The target is an HD/PDEase domain-containing protein from Mycobacteriales, and the stretch modelled here may be one domain of it: MEYTARIDRAITTAAMAHDGQYRKVSGVPYVSHPIGVALITAQYTGNEDAVIAALFHDILEDVSPDIYSADRMRDEFGEHVTEIVANVSEIKSEGGRTRP
The binder is a nanobody of 125 residues, and the starting design, the first template, reads: DVQLVESGGGLVQPGGSLRLSCAASGRTSSVLMMGWFRQAPGKEREFVVAITRSGRTYDAVSLEGRFTISRDNAKNTVYLQINSLRPEDTAVYYCASSGSLSERYAYIANAYRYWGQGTLVTVSS

Modelled complex:
């Protein structure tokens, strides 16, 4: 999968959205987690929207809508990315307890 | 780009029940959390209940489970069932929606971007 300008913007967006958030035990910036998930996703698909959705997968659950909402995600990355992120978030909540 | 329209308000007797509806239209792909707030005369708007697209609900503990929310995603509509109505439930009830799925922001009015016009519920003998 190629590194595109759109992927670059998505990484920057995720870093901005999660700014000031940290993993509880290690204390590293939280964005390291969705970046890892995105890299794993890229091993299984060439679909850019799916990789971007992996980068964003915790935003709608963890980030204030004043900082980054579904409206802004749709406007900046399209409805398909936004729907994938929303569906992934709903599946996690519906399927049981969210794990750290 | 999202419009919310409440209906079902009116005058009811103490101990009665009422069902409110809120229909969302427009660019509803960003309507993730839908909730109900209420505002009694001279008081601040307070959280009542909210529901996600998957049906996960959050409610105000002080309302003792008398307020039940449900959601019909095919119609982009939420319903508020209010049971065992008391005079202190008299308020304007507002439907609201948010582009967030966070539990932390479900209770916070400022986290909701779109609001309906409100529907009046009056509980009186």
């Amino acid at each position: 999968m190629e590194y595109t300008a759109r992927i670059d913007r998505a990484i920057t967006t995720a870093a901005m959205a999660h700014d000031g958030q940290y993993r509880k035990v290690s204390g590293v910036p939280y964005v390291s987690h969705p970046i890892g998930v995105a890299l794993i996703t890229a091993q299984y698909t060439g679909n850019e929207d799916a990789v971007i959705a992996a980068l964003f997968h915790d935003i709608l659950e963890d980030v204030s809508p004043d900082i980054y909402s579904a409206d802004r995600m749709r406007d900046e990355f399209g409805e398909h990315v936004t729907e994938i992120v929303a569906n992934v978030s709903e599946i996690k909540s519906e399927g049981g307890r969210t794990r750290p | 780009d999202v419009q919310l329209v409440e209906s079902g308000g009116g005058l009811v007797q103490p101990g009665g029940s009422l069902r409110l509806s809120c229909a969302a239209s427009g660019r509803t792909s960003s309507v993730l959390m839908m909730g109900w707030f209420r505002q009694a005369p001279g008081k601040e708007r307070e959280f009542v209940v909210a529901i996600t697209r998957s049906g996960r609900t959050y409610d105000a503990v002080s309302l003792e489970g008398r307020f039940t929310i449900s959601r019909d995603n095919a119609k982009n509509t939420v319903y508020l069932q209010i049971n065992s109505l008391r005079p202190e439930d008299t308020a304007v009830y507002y439907c609201a929606s948010s582009g967030s799925l966070s539990e932390r922001y479900a209770y916070i009015a400022n986290a909701y971007r779109y609001w309906g016009q409100g529907t009046l519920v009056t509980v009186s003998s």

Both chains are numbered sequentially from their first residue, so the nanobody numbers do not follow an antibody scheme. Every structure and every binding effect described here is computed; none has been measured.

The site on the target is built mostly from helices, with a loop running from V63 to S69. It is rich in acids: E61, D66, D71, D75, E79, E83, E90 and E94 are all there, with R74 as the lone basic residue. Between the acids lie small oily patches formed by L60, A70 and A86, and the loop adds V63 and P65. In the starting model the binder meets this surface with all three CDRs. R27, S30 and L32 come from CDR1; T52, R53, S54 and R56 from CDR2; and a long CDR3 supplies G99 to S102, Y105, R113 and Y114. The framework residue D1 also pairs with the target's R74.

The first mutant is S54G + L101F, one change in CDR2 and one in CDR3. Annotation for S54G + L101F: predicted to be affinity-reducing. In the template, S54 hydrogen-bonds to the target's E90, and L101 rests against L60 and E90 while its backbone pairs with that of L60. G54 bonds to the backbone of G95 instead. F101 keeps the backbone pairing and reaches A86 and S89 as well, but elsewhere R27 loses its salt bridge with E79 and Y114 its hydrogen bond to D71. Those lost polar contacts may outweigh the added aromatic surface, though the two changes cannot be separated. The template stays as it was.

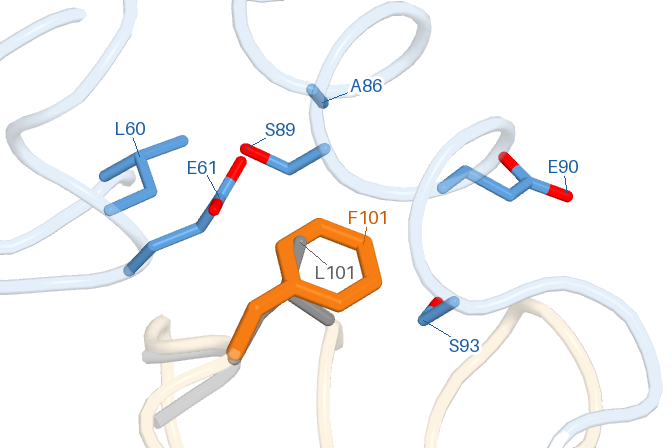
Close-up of L101F, with the old side chain in gray, the new one in orange and target residues, including L60, A86, S89 and E90, in blue. Only one of the repeated predictions is pictured each time, with dashes for its possible hydrogen bonds; the discussion ignores those that don't recur across predictions.

The next mutant is R113D, near the end of CDR3. According to the prediction, the R113D variant binds the target far worse than the template. R113 forms a salt bridge with the target's D71. The model of the mutant is too uncertain for its contacts to be read, but the chemistry suggests a reason: the change swaps a positive charge for a negative one beside an acid, so attraction probably becomes repulsion. R113 is kept.

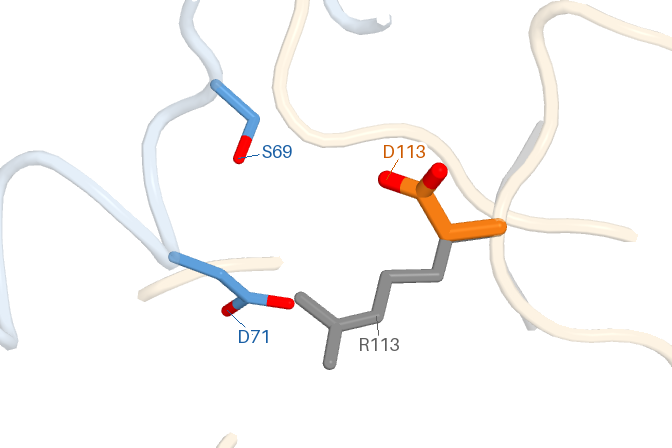
Close-up of R113D with the target's S69 and D71.

L101G returns to the middle of CDR3. Bottom line on L101G: much poorer binding is predicted. L101 contributes in two ways, through a backbone pairing with L60 and through an oily side chain lying against L60 and E90. Glycine has a backbone but no side chain, so the likely cost is the greasy contact with L60. The mutant's own placement is not reliable enough to show what remains. The template keeps L101.

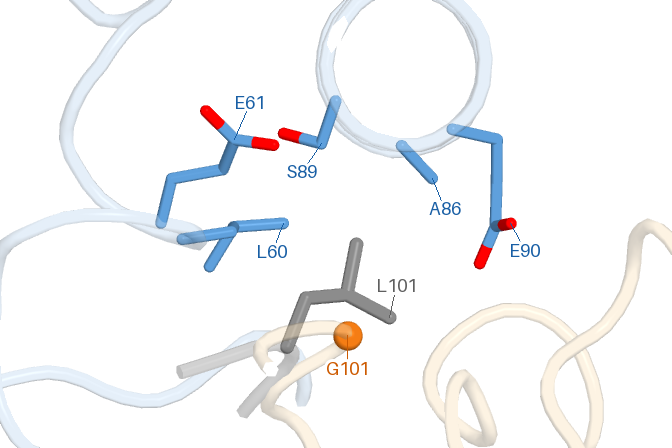
Close-up of L101G with the target's L60, E61, A86, S89 and E90.

The next mutant joins two CDR3 changes, S102T + Y105G. Regarding the target, the S102T + Y105G variant is predicted to be a far worse binder than the template. S102 sits against E61, pairs with L60 through its backbone, and hydrogen-bonds to the backbone of E61 through its side chain. Y105 lies over S64 and P65 in the target's loop. Threonine keeps the hydroxyl, whereas glycine removes an entire aromatic ring, so the loss at 105 looks like the heavier one. That is only an inference, since the changes come together and the mutant's pose is unresolved. Neither is carried forward.

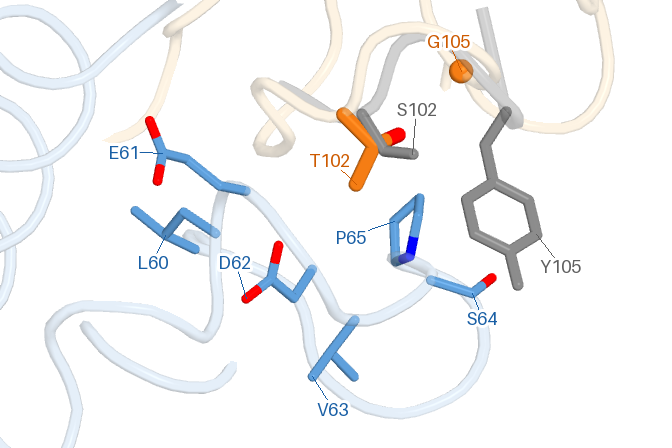
Close-up of S102T and Y105G with target residues including L60, E61, S64 and P65.

S102D tests position 102 alone. Here S102D is predicted to lower binding sharply. The serine it replaces is small, neutral and in contact with the target's E61. Aspartate brings a negative charge to that acid, and repulsion is the probable reason for the drop, although the model gives no dependable view of the new contacts. The template retains S102.

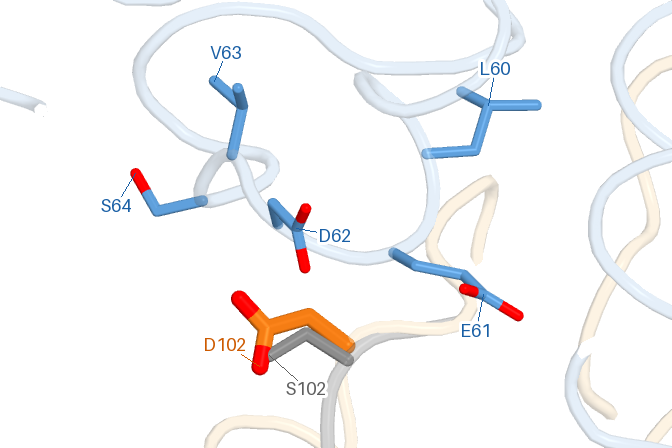
Close-up of S102D with the target's L60, E61, D62, V63 and S64.

The next mutant is R27I + Y114L, pairing a CDR1 change with one late in CDR3. Annotation for R27I + Y114L: predicted to be affinity-reducing. R27 lies along R74, a like charge, but also forms salt bridges with the target's D75 and E79. Y114 touches D71 and hydrogen-bonds to it. Afterwards I27 only grazes R74, and L114 has no lasting contact with the target. A111 moves against P65, a small gain. Both replacements are oily and cannot make polar bonds to acids through their side chains, which probably explains the loss, though not how it divides between them. The template is unchanged.

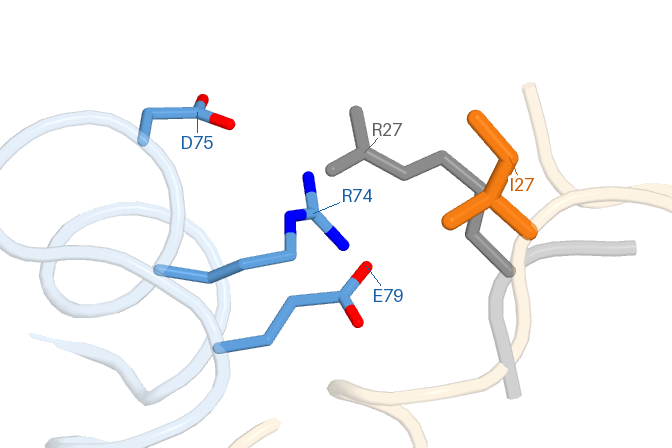
Close-up of R27I with the target's R74, D75 and E79.

L32M + R104S alters CDR1 and CDR3. According to the prediction, the L32M + R104S variant binds the target far worse than the template. L32 fills an oily patch made by L60, A70 and A86, while R104 has no lasting contact with the target. Methionine is also oily and about as large as leucine, so the contacts do not account for so large a drop, and the mutant's pose is too uncertain to help. Which change matters more is unknown. Both are dropped.

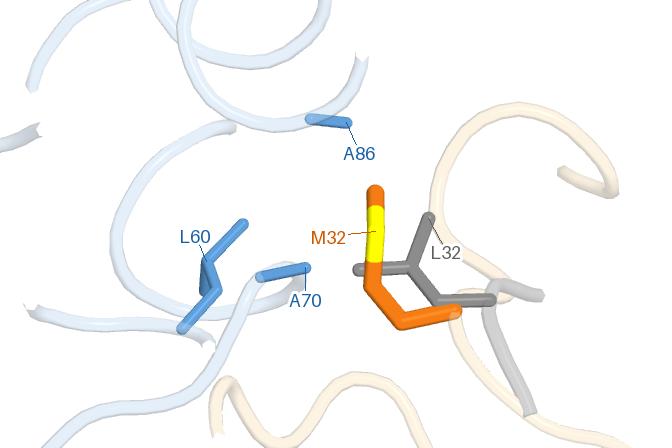
Close-up of L32M, laid onto the earlier design's pose, with the target's L60, A70 and A86.

S30H + L32F places two larger rings in CDR1. Bottom line on S30H + L32F: much poorer binding is predicted. S30 sits on A70 and D71 and hydrogen-bonds to D71 and R74; L32 occupies the neighboring patch of L60, A70 and A86. Both new side chains are bulkier than the ones they replace, and this close-fitting surface may have no room for them. The modelled pose is not firm enough to confirm that, or to say which ring does the harm. S30 and L32 remain.

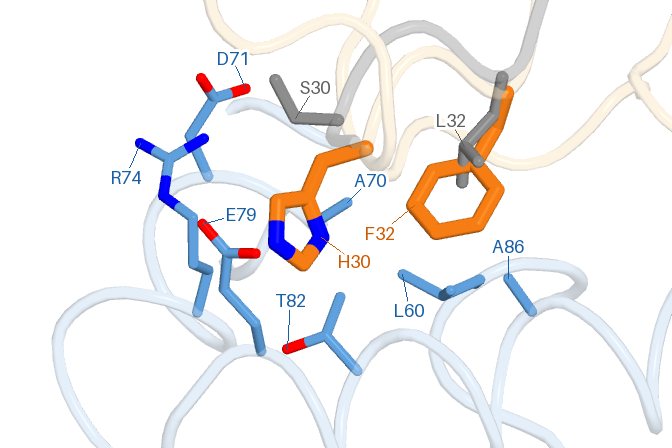
Close-up of S30H and L32F, laid onto the earlier design's pose, with target residues including L60, A70, D71, R74 and A86.

Y107R changes a CDR3 residue. Regarding the target, the Y107R variant is predicted to be about as good a binder as the template. Neither the tyrosine nor the arginine makes a lasting contact with the target, which fits a flat result. The change is not carried forward, so Y107 stays.

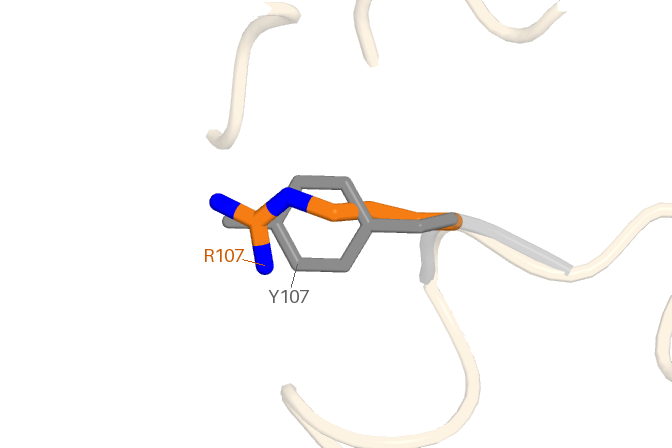
Close-up of Y107R, with no target residue near enough to be drawn.

R104K + A111G makes two changes within CDR3. Here R104K + A111G is predicted to raise binding. K104, like R104, has no lasting contact with the target, and residue 111 only brushes P65 both before and after. Other contacts actually thin out: R27 loses its salt bridge with E79, L101 its hold on L60, and R113 part of its contact with D71. The contacts therefore do not explain the gain, and the two changes are not separated. Lysine does at least preserve the positive charge at 104. Both changes enter the new template.

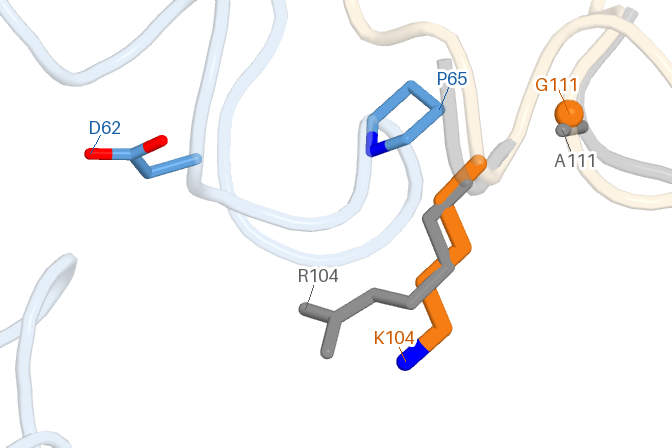
Close-up of R104K and A111G with the target's D62 and P65.

Built on that template, the next mutant is G99Q + Y105W, again in CDR3. Annotation for G99Q + Y105W: predicted to be strongly affinity-reducing. G99 pairs with A70 backbone to backbone, and Y105 covers S64 and P65. Both replacements are larger, and added bulk where the loop runs close to the target is a plausible cause. The mutant's pose is unclear, so the shares of the two changes are too. The template keeps G99 and Y105.

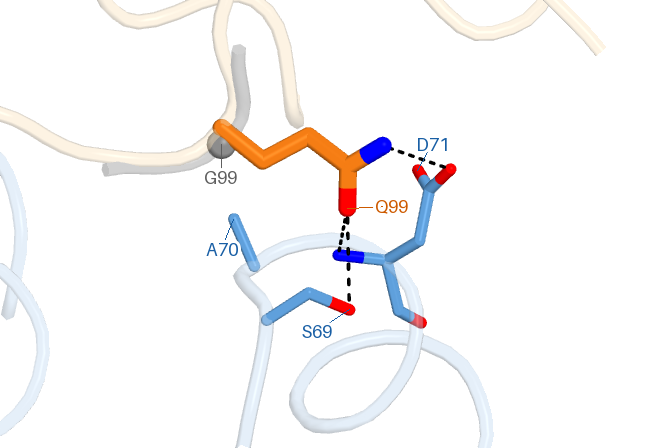
Close-up of G99Q with the target's S69, A70 and D71.

S54D + R113I spans CDR2 and CDR3. According to the prediction, the S54D + R113I variant binds the target far worse than the template. S54 touches E90, and R113 holds a salt bridge with D71. The first change sets a negative charge beside an acid; the second removes a positive charge that was paired with one. Both run against the charge of the site, which probably explains the fall, though the new contacts cannot be read. Neither change is kept.

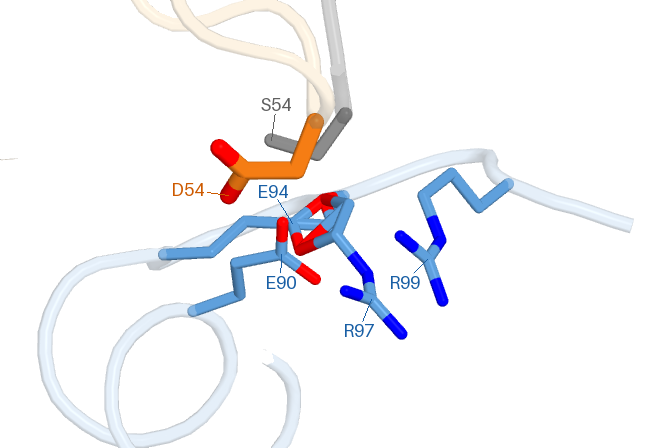
Close-up of S54D with the target's E90, E94, R97 and R99.

Y58F removes one hydroxyl from CDR2. Bottom line on Y58F: binding is predicted to be essentially unaffected. Residue 58 has no lasting contact with the target as tyrosine or as phenylalanine, so there is little here for the change to disturb. The template keeps Y58.

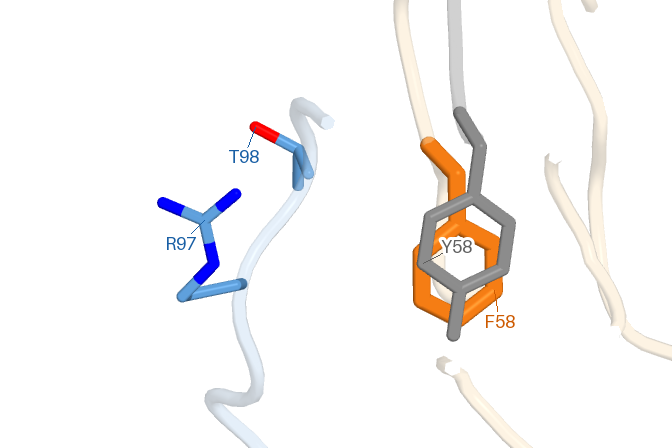
Close-up of Y58F with the target's R97 and T98.

Y107R comes up again, now in a template that carries K104 and G111. Regarding the target, the Y107R variant is predicted to be a better binder than the template. Residue 107 still makes no lasting contact of its own, while L101 regains its contact with L60. That recovered oily contact may contribute, but nothing in the model shows how a change at 107 would bring it about. The same change was neutral in the starting design, so its effect seems to depend on its surroundings. R107 joins the template.

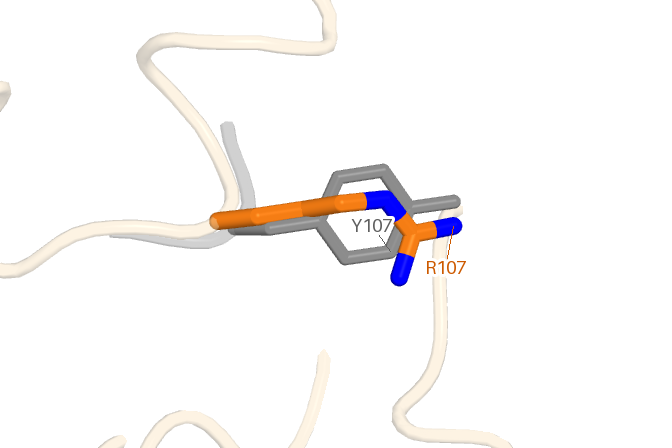
Close-up of Y107R in the newer template, with no target residue near enough to be drawn.

Y105G now stands alone. Here Y105G is predicted to lower binding sharply. The tyrosine rests on S64 and P65, and glycine has no side chain with which to cover them. Losing that aromatic surface is the likely reason, even though the mutant's pose is unresolved. Y105 stays in the template.

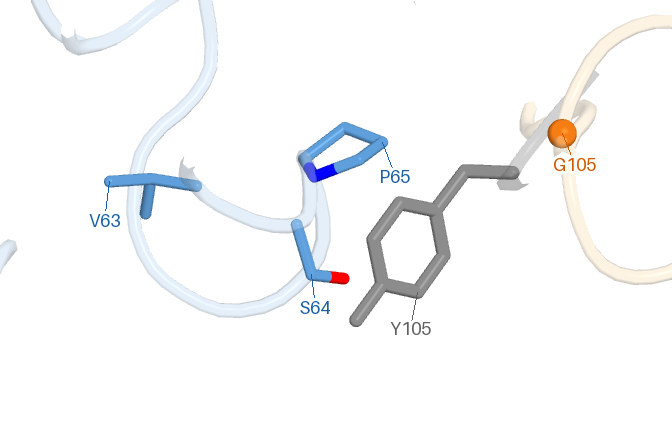
Close-up of Y105G with the target's V63, S64 and P65.

R53L + S54L puts two oily side chains side by side in CDR2. Annotation for R53L + S54L: predicted to be strongly affinity-reducing. R53 forms salt bridges with E83 and E90 and hydrogen-bonds to N87; L53 merely skims E90. L54 still touches E90 and adds a backbone hydrogen bond to it, and T52 gains a bond to E90 too. These gains evidently do not compensate. The loss of a positive charge between two acids is the likeliest cause, though the changes were made together. The template keeps both original residues.

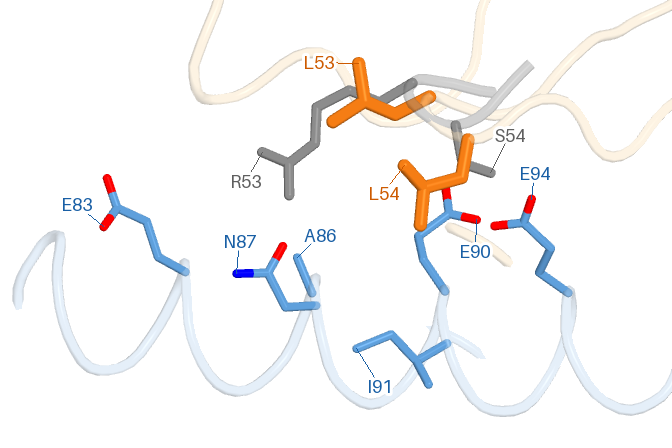
Close-up of R53L and S54L with target residues including E83, N87 and E90.

S54Y enlarges the same CDR2 position. According to the prediction, the S54Y variant binds the target worse than the template. Y54 keeps the contact with E90, adds one with A86 and hydrogen-bonds to N87, while R53 gives up its own bond to N87. On contacts alone this looks like an even trade, so they do not explain the result. Size may be the issue, with a large ring poorly suited to a spot that held a small serine. S54 remains.

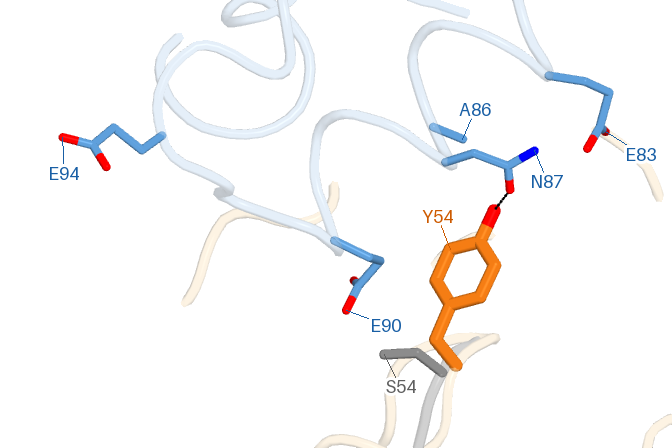
Close-up of S54Y with the target's E83, A86, N87, E90 and E94.

G99I + S100R changes two neighbors at the start of CDR3. Bottom line on G99I + S100R: much poorer binding is predicted. G99 pairs with the backbone of A70; S100 touches P65, and its side chain hydrogen-bonds to the backbone of L60. Isoleucine and arginine are both far larger than the residues they replace, so crowding is a reasonable inference. The pose is too uncertain to test it or to single out one change. The template is unaltered.

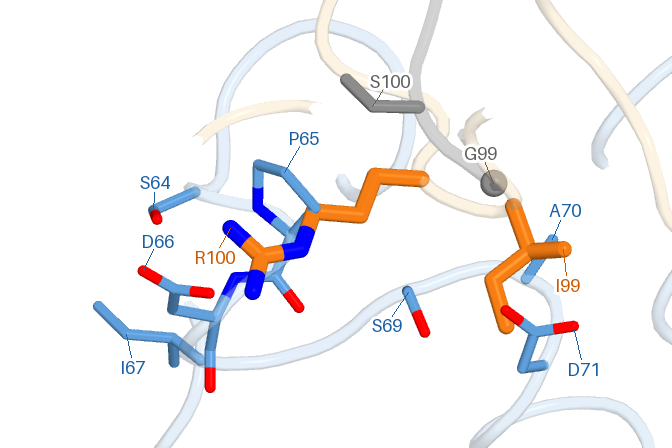
Close-up of G99I and S100R, laid onto the earlier design's pose, with target residues including P65, S69, A70 and D71.

S30A + S54G trims one side chain in CDR1 and another in CDR2. Regarding the target, the S30A + S54G variant is predicted to be a better binder than the template. A30 still rests on A70 and D71 but loses the serine's hydrogen bonds to D71 and R74. G54 replaces the serine's contact with a backbone hydrogen bond to E90. Around them, S29 and the backbone of R27 bond to R74, and T52 bonds to E90, while R53 loses its bond to N87. The new polar contacts from neighboring residues may more than repay the losses. How much each change contributes is not known. Both are carried forward.

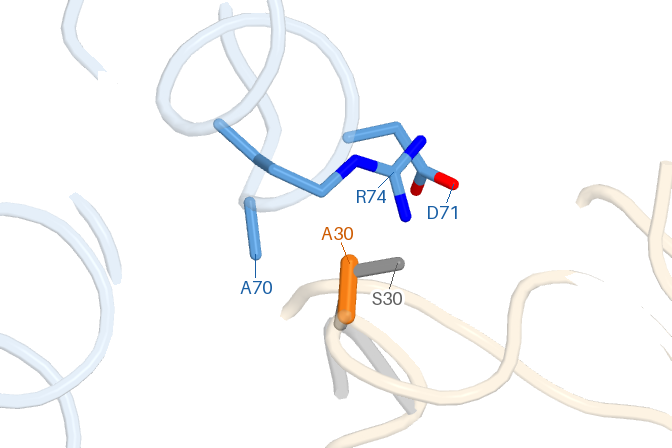
Close-up of S30A with the target's A70, D71 and R74.

This mutant is the best design overall, and it is predicted to bind far better than the starting design. It carries five changes, S30A, S54G, R104K, Y107R and A111G: DVQLVESGGGLVQPGGSLRLSCAASGRTSAVLMMGWFRQAPGKEREFVVAITRGGRTYDAVSLEGRFTISRDNAKNTVYLQINSLRPEDTAVYYCASSGSLSEKYARIANGYRYWGQGTLVTVSS

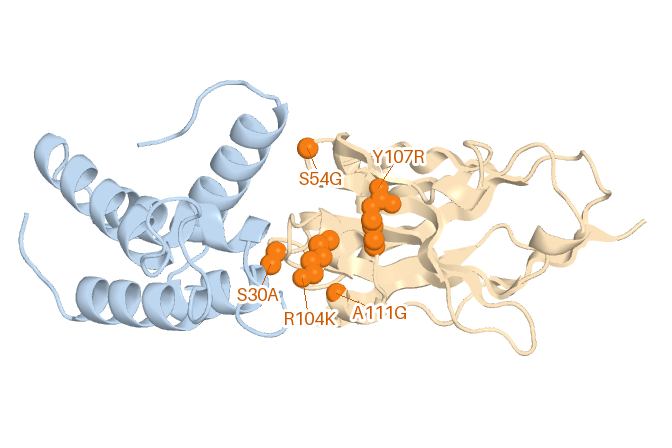
The whole final complex, with the target in pale blue, the binder in pale orange and the side chains that differ from the start as orange spheres.

What this target wants, according to the predictions, is a positively charged, closely fitted binder with a few well-placed oily side chains. In CDR2, R53 faces E83 and R56 faces E90; the predictions favor keeping arginine at 53, though its loss was tried only alongside S54L, and 56 was never varied. In CDR1, R27 serves D75 in the same way, again with evidence from a joint change only. R113 should not become an acid, yet the final model shows no lasting contact there, so its role is less settled.

The oily positions are L101, against L60 and A86, and L32, against L60, A70 and A86. Glycine at 101 is clearly disfavored, and phenylalanine did not help in its one joint trial. Neither methionine nor phenylalanine succeeded at 32, each in company with another change. Position 105 needs an aromatic ring over S64 and P65, and tyrosine is the safe choice, since tryptophan was tried only with G99Q.

Where the loops run close to the target, the predictions favor small residues: glycine at 99, serine at 100 and 102, alanine at 30. At 54, tyrosine is disfavored alone, and leucine and aspartate fared badly in pairs. Glycine there appears in one poorer pair and one better one, so its value depends on its partners. New acids facing E61, D71 or E90 are best avoided. Finally, positions with little or no direct contact still deserve attention: R104K with A111G, and then Y107R, are predicted to help for reasons the contacts do not reveal.